Client: An arginine sits on a strand of my target, the cell division protein SepF from environmental samples, near a helix bearing both greasy and charged side chains. I have a nanobody for that site, numbered sequentially along its chain.

Target: MIVHRAVLDDITGIPDILDWLSDGDIVILEMSRLLTAETELKMAVDKIQSFVEADMAGEVIRLGQSRLLLLPSTFDISEGESFAY

Starting nanobody: QVQLVESGGGLVQAGGSLRLSCAASGFTNRLFTRGWYRQAPGKEREFVAAINWFGVSTYYADSVKGRFTISRDNAKNTVYLQMNSLKPEDTAVYYCAVSRRFIALTPSEYDYWGQGTQVTVSS

Co-folded model of the target and the binder:
Amino acid sequence: MIVHRAVLDDITGIPDILDWLSDGDIVILEMSRLLTAETELKMAVDKIQSFVEADMAGEVIRLGQSRLLLLPSTFDISEGESFAY
Amino acid sequence: QVQLVESGGGLVQAGGSLRLSCAASGFTNRLFTRGWYRQAPGKEREFVAAINWFGVSTYYADSVKGRFTISRDNAKNTVYLQMNSLKPEDTAVYYCAVSRRFIALTPSEYDYWGQGTQVTVSS
Repeated sequence: MIVHRAVLDDITGIPDILDWLSDGDIVILEMSRLLTAETELKMAVDKIQSFVEADMAGEVIRLGQSRLLLLPSTFDISEGESFAY
Repeated sequence: QVQLVESGGGLVQAGGSLRLSCAASGFTNRLFTRGWYRQAPGKEREFVAAINWFGVSTYYADSVKGRFTISRDNAKNTVYLQMNSLKPEDTAVYYCAVSRRFIALTPSEYDYWGQGTQVTVSS
């Protein structure tokens, strides 16, 4: 199991990301290059959500301001709690 | 589980302004769209505005474009609706809602709804 860190340049990069997830790997995906290209950003997120959430029962989770955390079905995420200092 | 609480509604004269707030609690990192809807008595719930969590896409109903501005404060897990140049026809209960979808423009696409806040615009 590998954690991949990748940058999505355009929608043509999605198949490789989905292949990693199909292998049971985790992906941290930087979306910042698409944030000024609204139509392509929508297409990319729709494709990723459809495959990850609908097809493989995984999770698509917002990470920070411009990233997605993509989890295959074998992983869950704990709800975050605030930790007091 | 996510809960939404609207605030900032009230009575205002035509031409005035209000700012609505919607504070979210619970785990929201699966949610990509926040929106505002409104419902006047005897009418169906109507889309007002939406913003995705990345902040790059804002959508407005034609009836509010140029007068209303949606914005977000991620640190407070809060979305705002700045309503300027209010008209009597803006009188409604305003609901905030959130969706797992990157873009959600119909009520069925929204997963969680607030209880609503009344906005009344007098002439």

Consultant: The structures here are computed rather than measured, as is every verdict on whether an edit helps binding. In the starting model, the binder's CDR1 lies against target strand residues E59 to R62, CDR2 reaches target L35, E38 and R62, and CDR3 rests on the helix at L41, K42 and V45.

Client: Could V56G with F102L cost the binder some of its grip?

Consultant: No, the predicted grip tightens, and both edits carry forward. In CDR3, the smaller L102 keeps target L41 and K42 but lets go of V45, while G56 in CDR2 gives up packing on target L35. Binder I103 gains target E38. These contacts don't clearly explain the improvement, and neither edit can take sole credit.

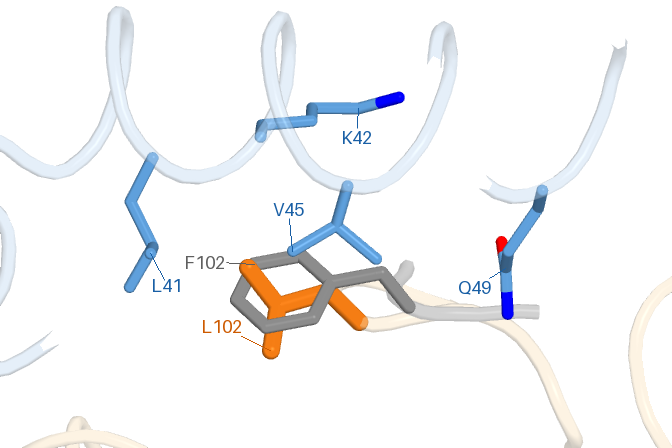
F102L beside target L41, K42, V45 and Q49, with the old side chain gray, the new one orange and target residues blue. The close-ups each come from a single predicted structure, whose polar contacts are dashed; the discussion ignores those that don't recur across predictions.

Client: With W53Q and F54Y, is binding tightened or loosened?

Consultant: Loosened, by the look of the model, so both are dropped. Q53 packs on target R62 as the tryptophan does. Y54 keeps most of the phenylalanine's neighbors and hydrogen-bonds to the target's R67 backbone. Its hydroxyl may be costly to bury near target M31, L41 and L68, though the edits aren't separated.

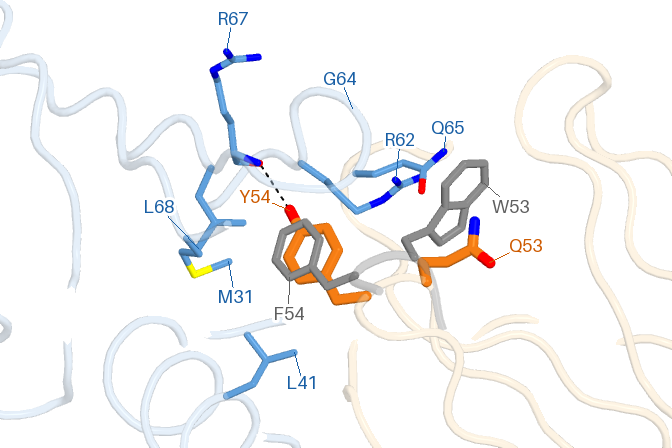
F54Y and W53Q with target M31, L41, R62 and L68.

Client: After F32H, L102Q and I103V, does binding go down?

Consultant: Yes, it is predicted to go down. H32 in CDR1 loses the packing on target R62 and L68. Q102 trades target L41 and K42 for V45 and a backbone hydrogen bond to Q49, and V103 keeps only K42. Less hydrophobic cover is a plausible cause, and none of these edits stays.

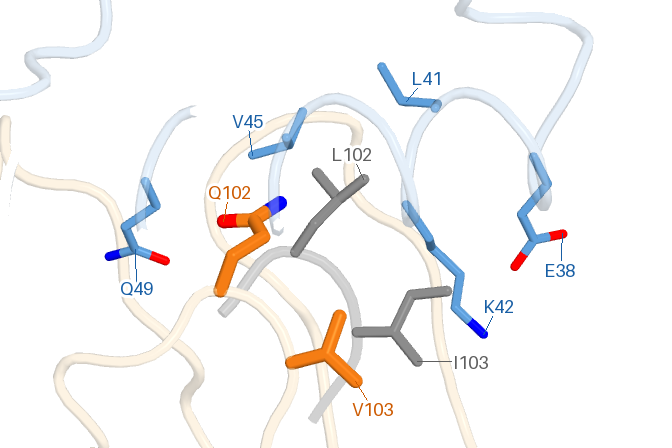
L102Q and I103V with target E38, L41, K42, V45 and Q49.

Client: Would a design with F27Y, G55Y and S57G bind better or worse than the best design so far?

Consultant: Worse, by prediction, so it is set aside. Y27 in CDR1 keeps target I77 and E79 but loses I61, and G57 loses a faint contact with target E38. Y55 reaches target L35 and L41 while binder F54 loses L41, so the new ring may be displacing its neighbor.

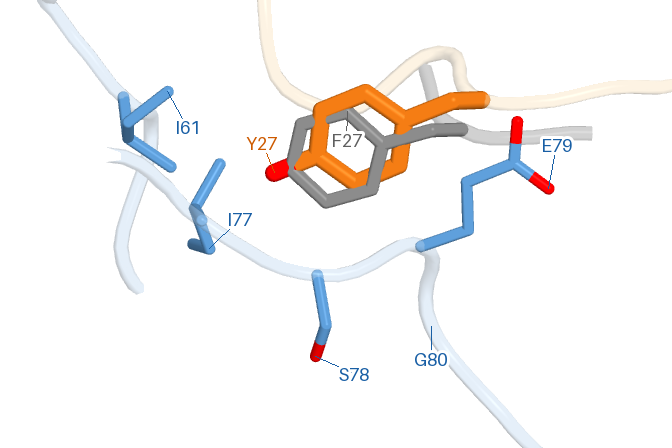
F27Y with target I61, I77 and E79.

Client: Could F27T, G55L and Y59S weaken the grip?

Consultant: Yes, the modelled grip loosens, and these are dropped too. T27 gives up target I61 and I77 and only grazes E79. S59 loses the tyrosine's hydrogen bond to target E38. L55 packs on target L35 and L41, but again a side chain replacing this glycine fails to rescue the design.

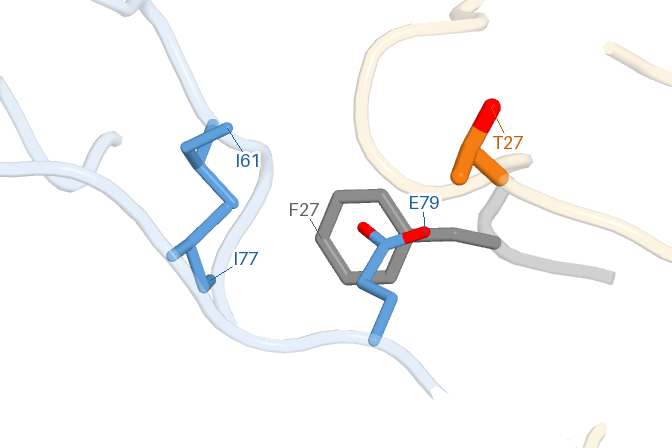
F27T with target I61, I77 and E79.

Client: Do F32E, W53Q and S57K tighten binding or loosen it?

Consultant: They tighten it in the prediction, and all are kept. E32 gives up target L68 but forms a salt bridge with R62, to which Q53 adds a hydrogen bond. K57 leaves target E38 to pack on L35 and bond to its backbone. The binder shifts, and its G55 makes a backbone hydrogen bond with target Q65. Pairing the arginine with an acid plausibly helps; W53Q also appears in a losing design, so its share is unclear.

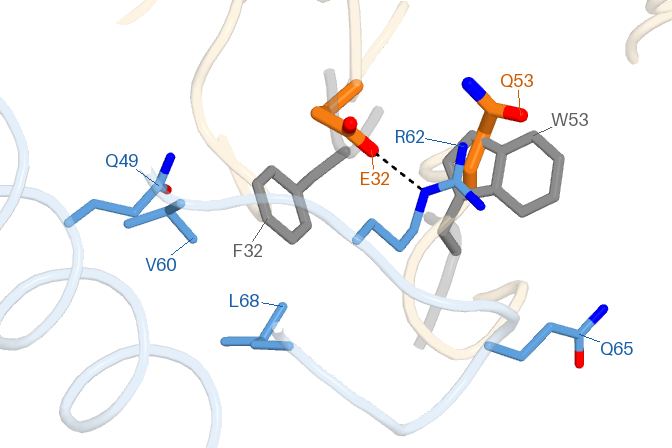
W53Q and F32E with target V60, R62, Q65 and L68.

Client: Does binding fall after F54L and Y59K?

Consultant: No, computed binding rises, and both edits join the best design so far. L54 has fewer neighbors than the ring it replaces, packing on target L41, R62 and S66. K59 turns a glancing contact with target E38 into a salt bridge. That charge pair may outweigh the lost packing and the lost hydrogen bond from binder Q53 to R62.

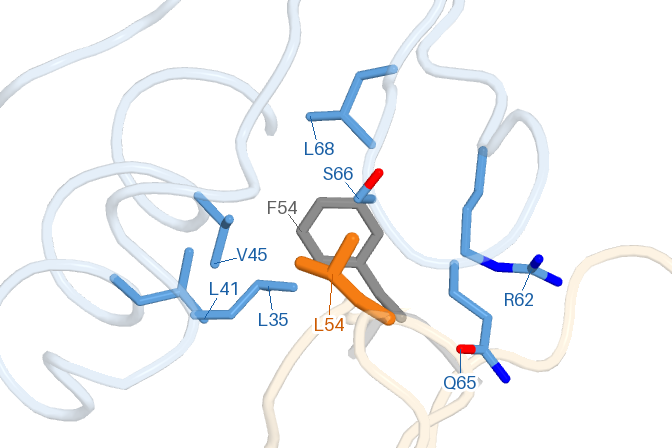
F54L with target L41, V45, R62 and S66.

Client: Would the Q53L and I103G design bind better or worse?

Consultant: Far worse, the prediction says, so neither stays. L53 still packs on target R62. But I103 covers target L41, K42 and V45 and makes a backbone hydrogen bond to K42, whereas glycine holds none of them. The binder moves, and its E32 loses the bridge to R62.

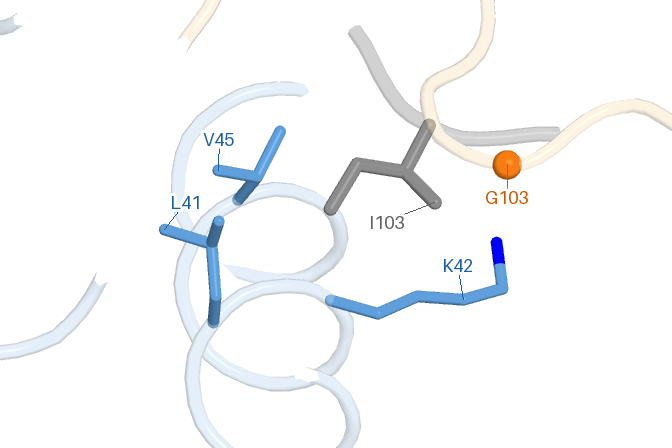
I103G with target L41, K42 and V45.

Client: Could I103S alone cost some grip?

Consultant: Yes, the predicted grip loosens sharply, so isoleucine stays. Serine keeps the backbone hydrogen bond and some packing on target K42, but loses L41 and V45. As a lone edit, this is good evidence that hydrophobic contact with the helix matters beyond the hydrogen bond.

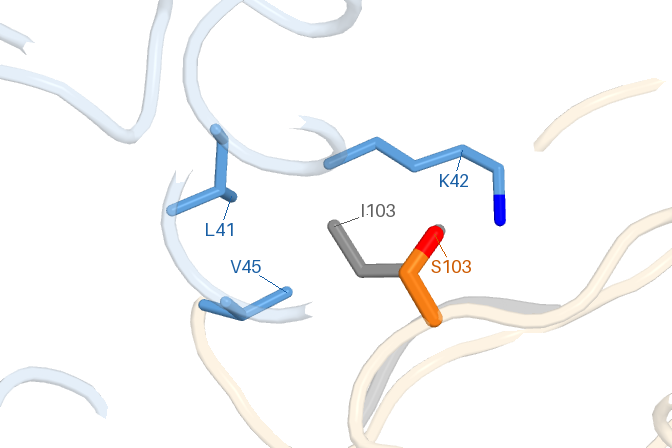
I103S with target L41, K42 and V45.

Client: With E32K and G56E, is binding tighter or looser?

Consultant: Much looser in the model, and both are discarded. K32 abandons target R62, whose charge it now shares, and bridges to target E53 and E59. E56 only brushes target R62 and G64. The binder shifts, and its Q53 and L54 come off R62, so the new salt bridges apparently cannot replace the old arrangement.

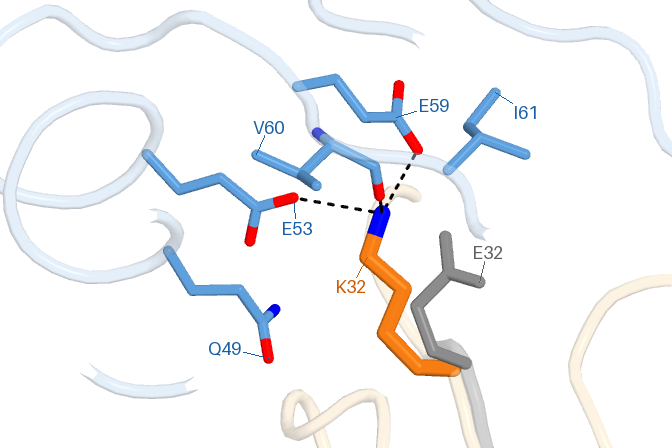
E32K with target E53, E59 and V60, the old binder laid onto the new pose.

Client: Does binding drop after L54E and I103A?

Consultant: Yes, predicted binding drops steeply, and the design is dropped. No reliable binding position emerges, so new contacts cannot be read. Both original side chains pack on target L41, and a charged glutamate and a short alanine probably make poor substitutes.

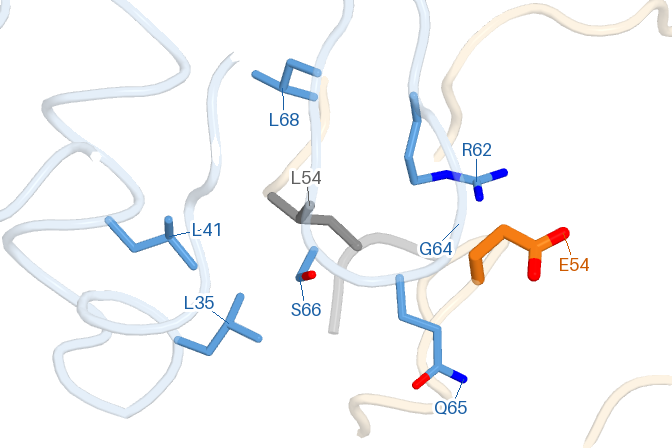
L54E with target L41, R62 and S66, the variant laid onto the earlier design's pose.

Client: Would Q53N with I103F do better or worse than the best design so far?

Consultant: Worse, as computed, so neither is kept. N53 still packs on target R62 and adds a backbone hydrogen bond. F103 covers target E38, L41 and K42 but loses V45 and the bond to K42. The binder shifts and its E32 leaves R62, suggesting that greasy bulk alone is not enough.

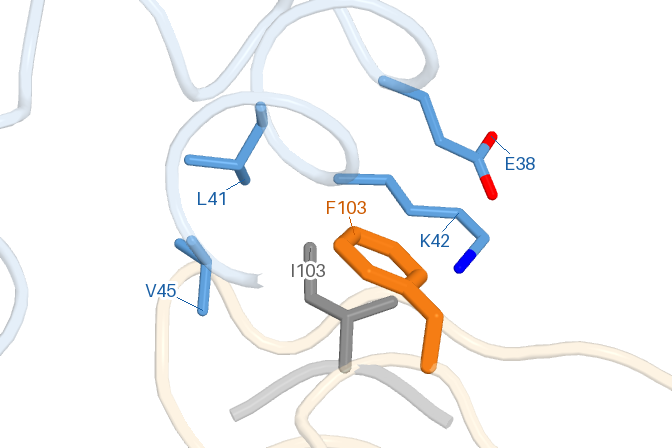
I103F with target E38, L41, K42 and V45.

Client: Could L102I and I103L cost any grip?

Consultant: Yes, the expected loss is large, and the swap is discarded. By now L102 lies on target V45, Q49 and L68. I102 instead takes over its neighbor's place on L41, K42 and V45, while L103 moves to E38 and K42. Binder E32 loses its bridge to R62. Leucine and isoleucine differ only in branching, so shape seems to set how this loop sits.

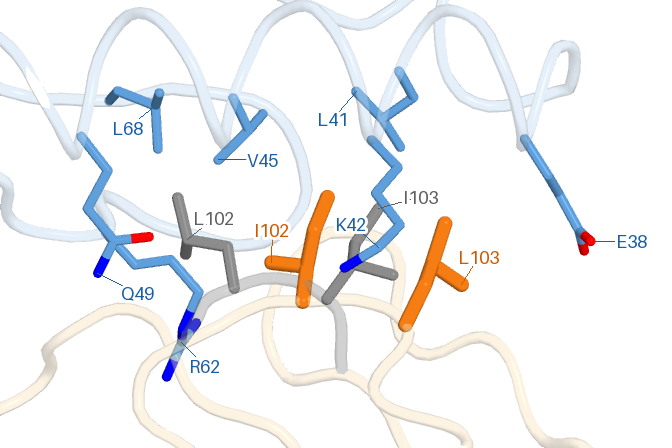
L102I and I103L with target E38, L41, K42, V45, Q49 and L68.

Client: Do L105I and E109P tighten or loosen binding?

Consultant: They loosen it greatly, by prediction, and are left out. The complex is too uncertain to show new contacts. In the original CDR3, L105 packs on target K42, and E109 forms a salt bridge with it despite sitting near the like-charged target D46. Proline removes that charge and may distort the loop.

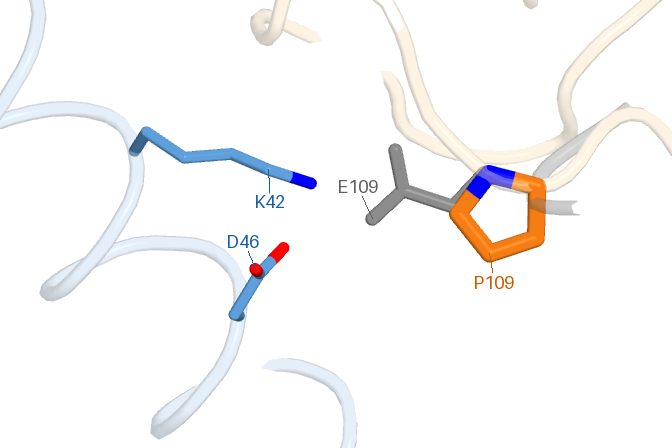
E109P with target K42 and D46, the variant laid onto the earlier design's pose.

Client: After L54Q and G56Q, does binding go down?

Consultant: Yes, computed binding falls a long way, with no dependable placement, so neither stays. Glutamine puts a polar group where L54 meets target L41, and adds bulk where G56 just grazes target Q65. Either could be responsible.

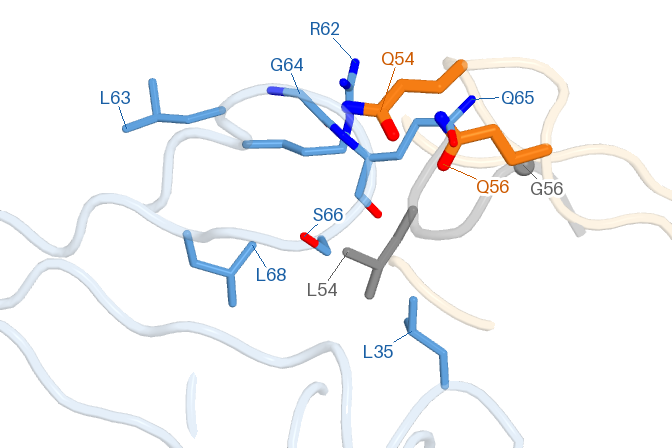
L54Q and G56Q with target R62, Q65 and S66, the variant laid onto the earlier design's pose.

Client: Would the N52I design bind better or worse?

Consultant: Better, according to the prediction, and it is kept. Neither side chain at this CDR2 position steadily touches the target, though binder N29 gains packing on target E79. The contacts don't explain the gain; an effect on the loop's shape is only a guess.

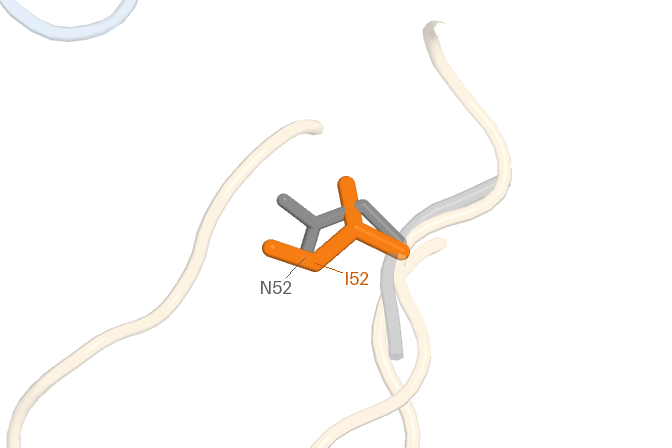
N52I, with no target residue close enough to draw.

Client: Which design comes out best overall?

Consultant: That one, carrying F32E, N52I, W53Q, F54L, V56G, S57K, Y59K and F102L. It is predicted to bind far better than the start, with a confidently modelled interface.

Final nanobody: QVQLVESGGGLVQAGGSLRLSCAASGFTNRLETRGWYRQAPGKEREFVAAIIQLGGKTKYADSVKGRFTISRDNAKNTVYLQMNSLKPEDTAVYYCAVSRRLIALTPSEYDYWGQGTQVTVSS

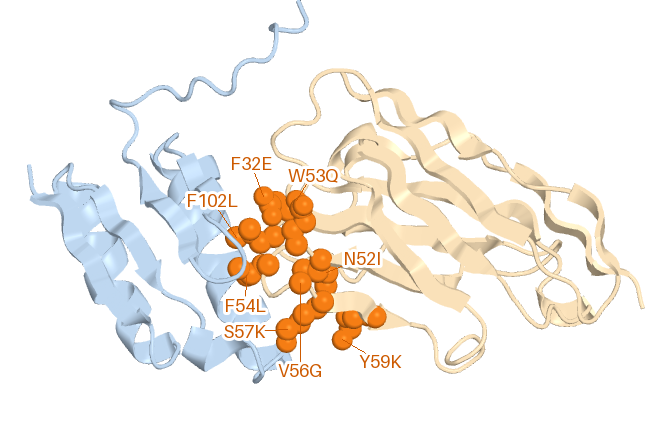
The final complex, with the target pale blue, the binder pale orange and side chains that differ from the start as orange spheres.

Client: So what does this target want from a binder?

Consultant: The predictions favor hydrophobic side chains of the right shape against its helix: binder I103 on L41, K42 and V45, L102 on V45, Q49 and L68, and L54 on L41. Around them, they favor complementary charges: binder E32 for target R62, K59 for E38, E109 for K42, and R30 for E59 and E79. They also favor isoleucine at binder position 52, and designs with glycine at 55 and 56.

They argue against shrinking or reshaping I103, polar side chains at binder position 54, lysine at 32 and proline at 109. Only I103S and N52I are isolated edits, so the other preferences rest on combinations and modelled contacts.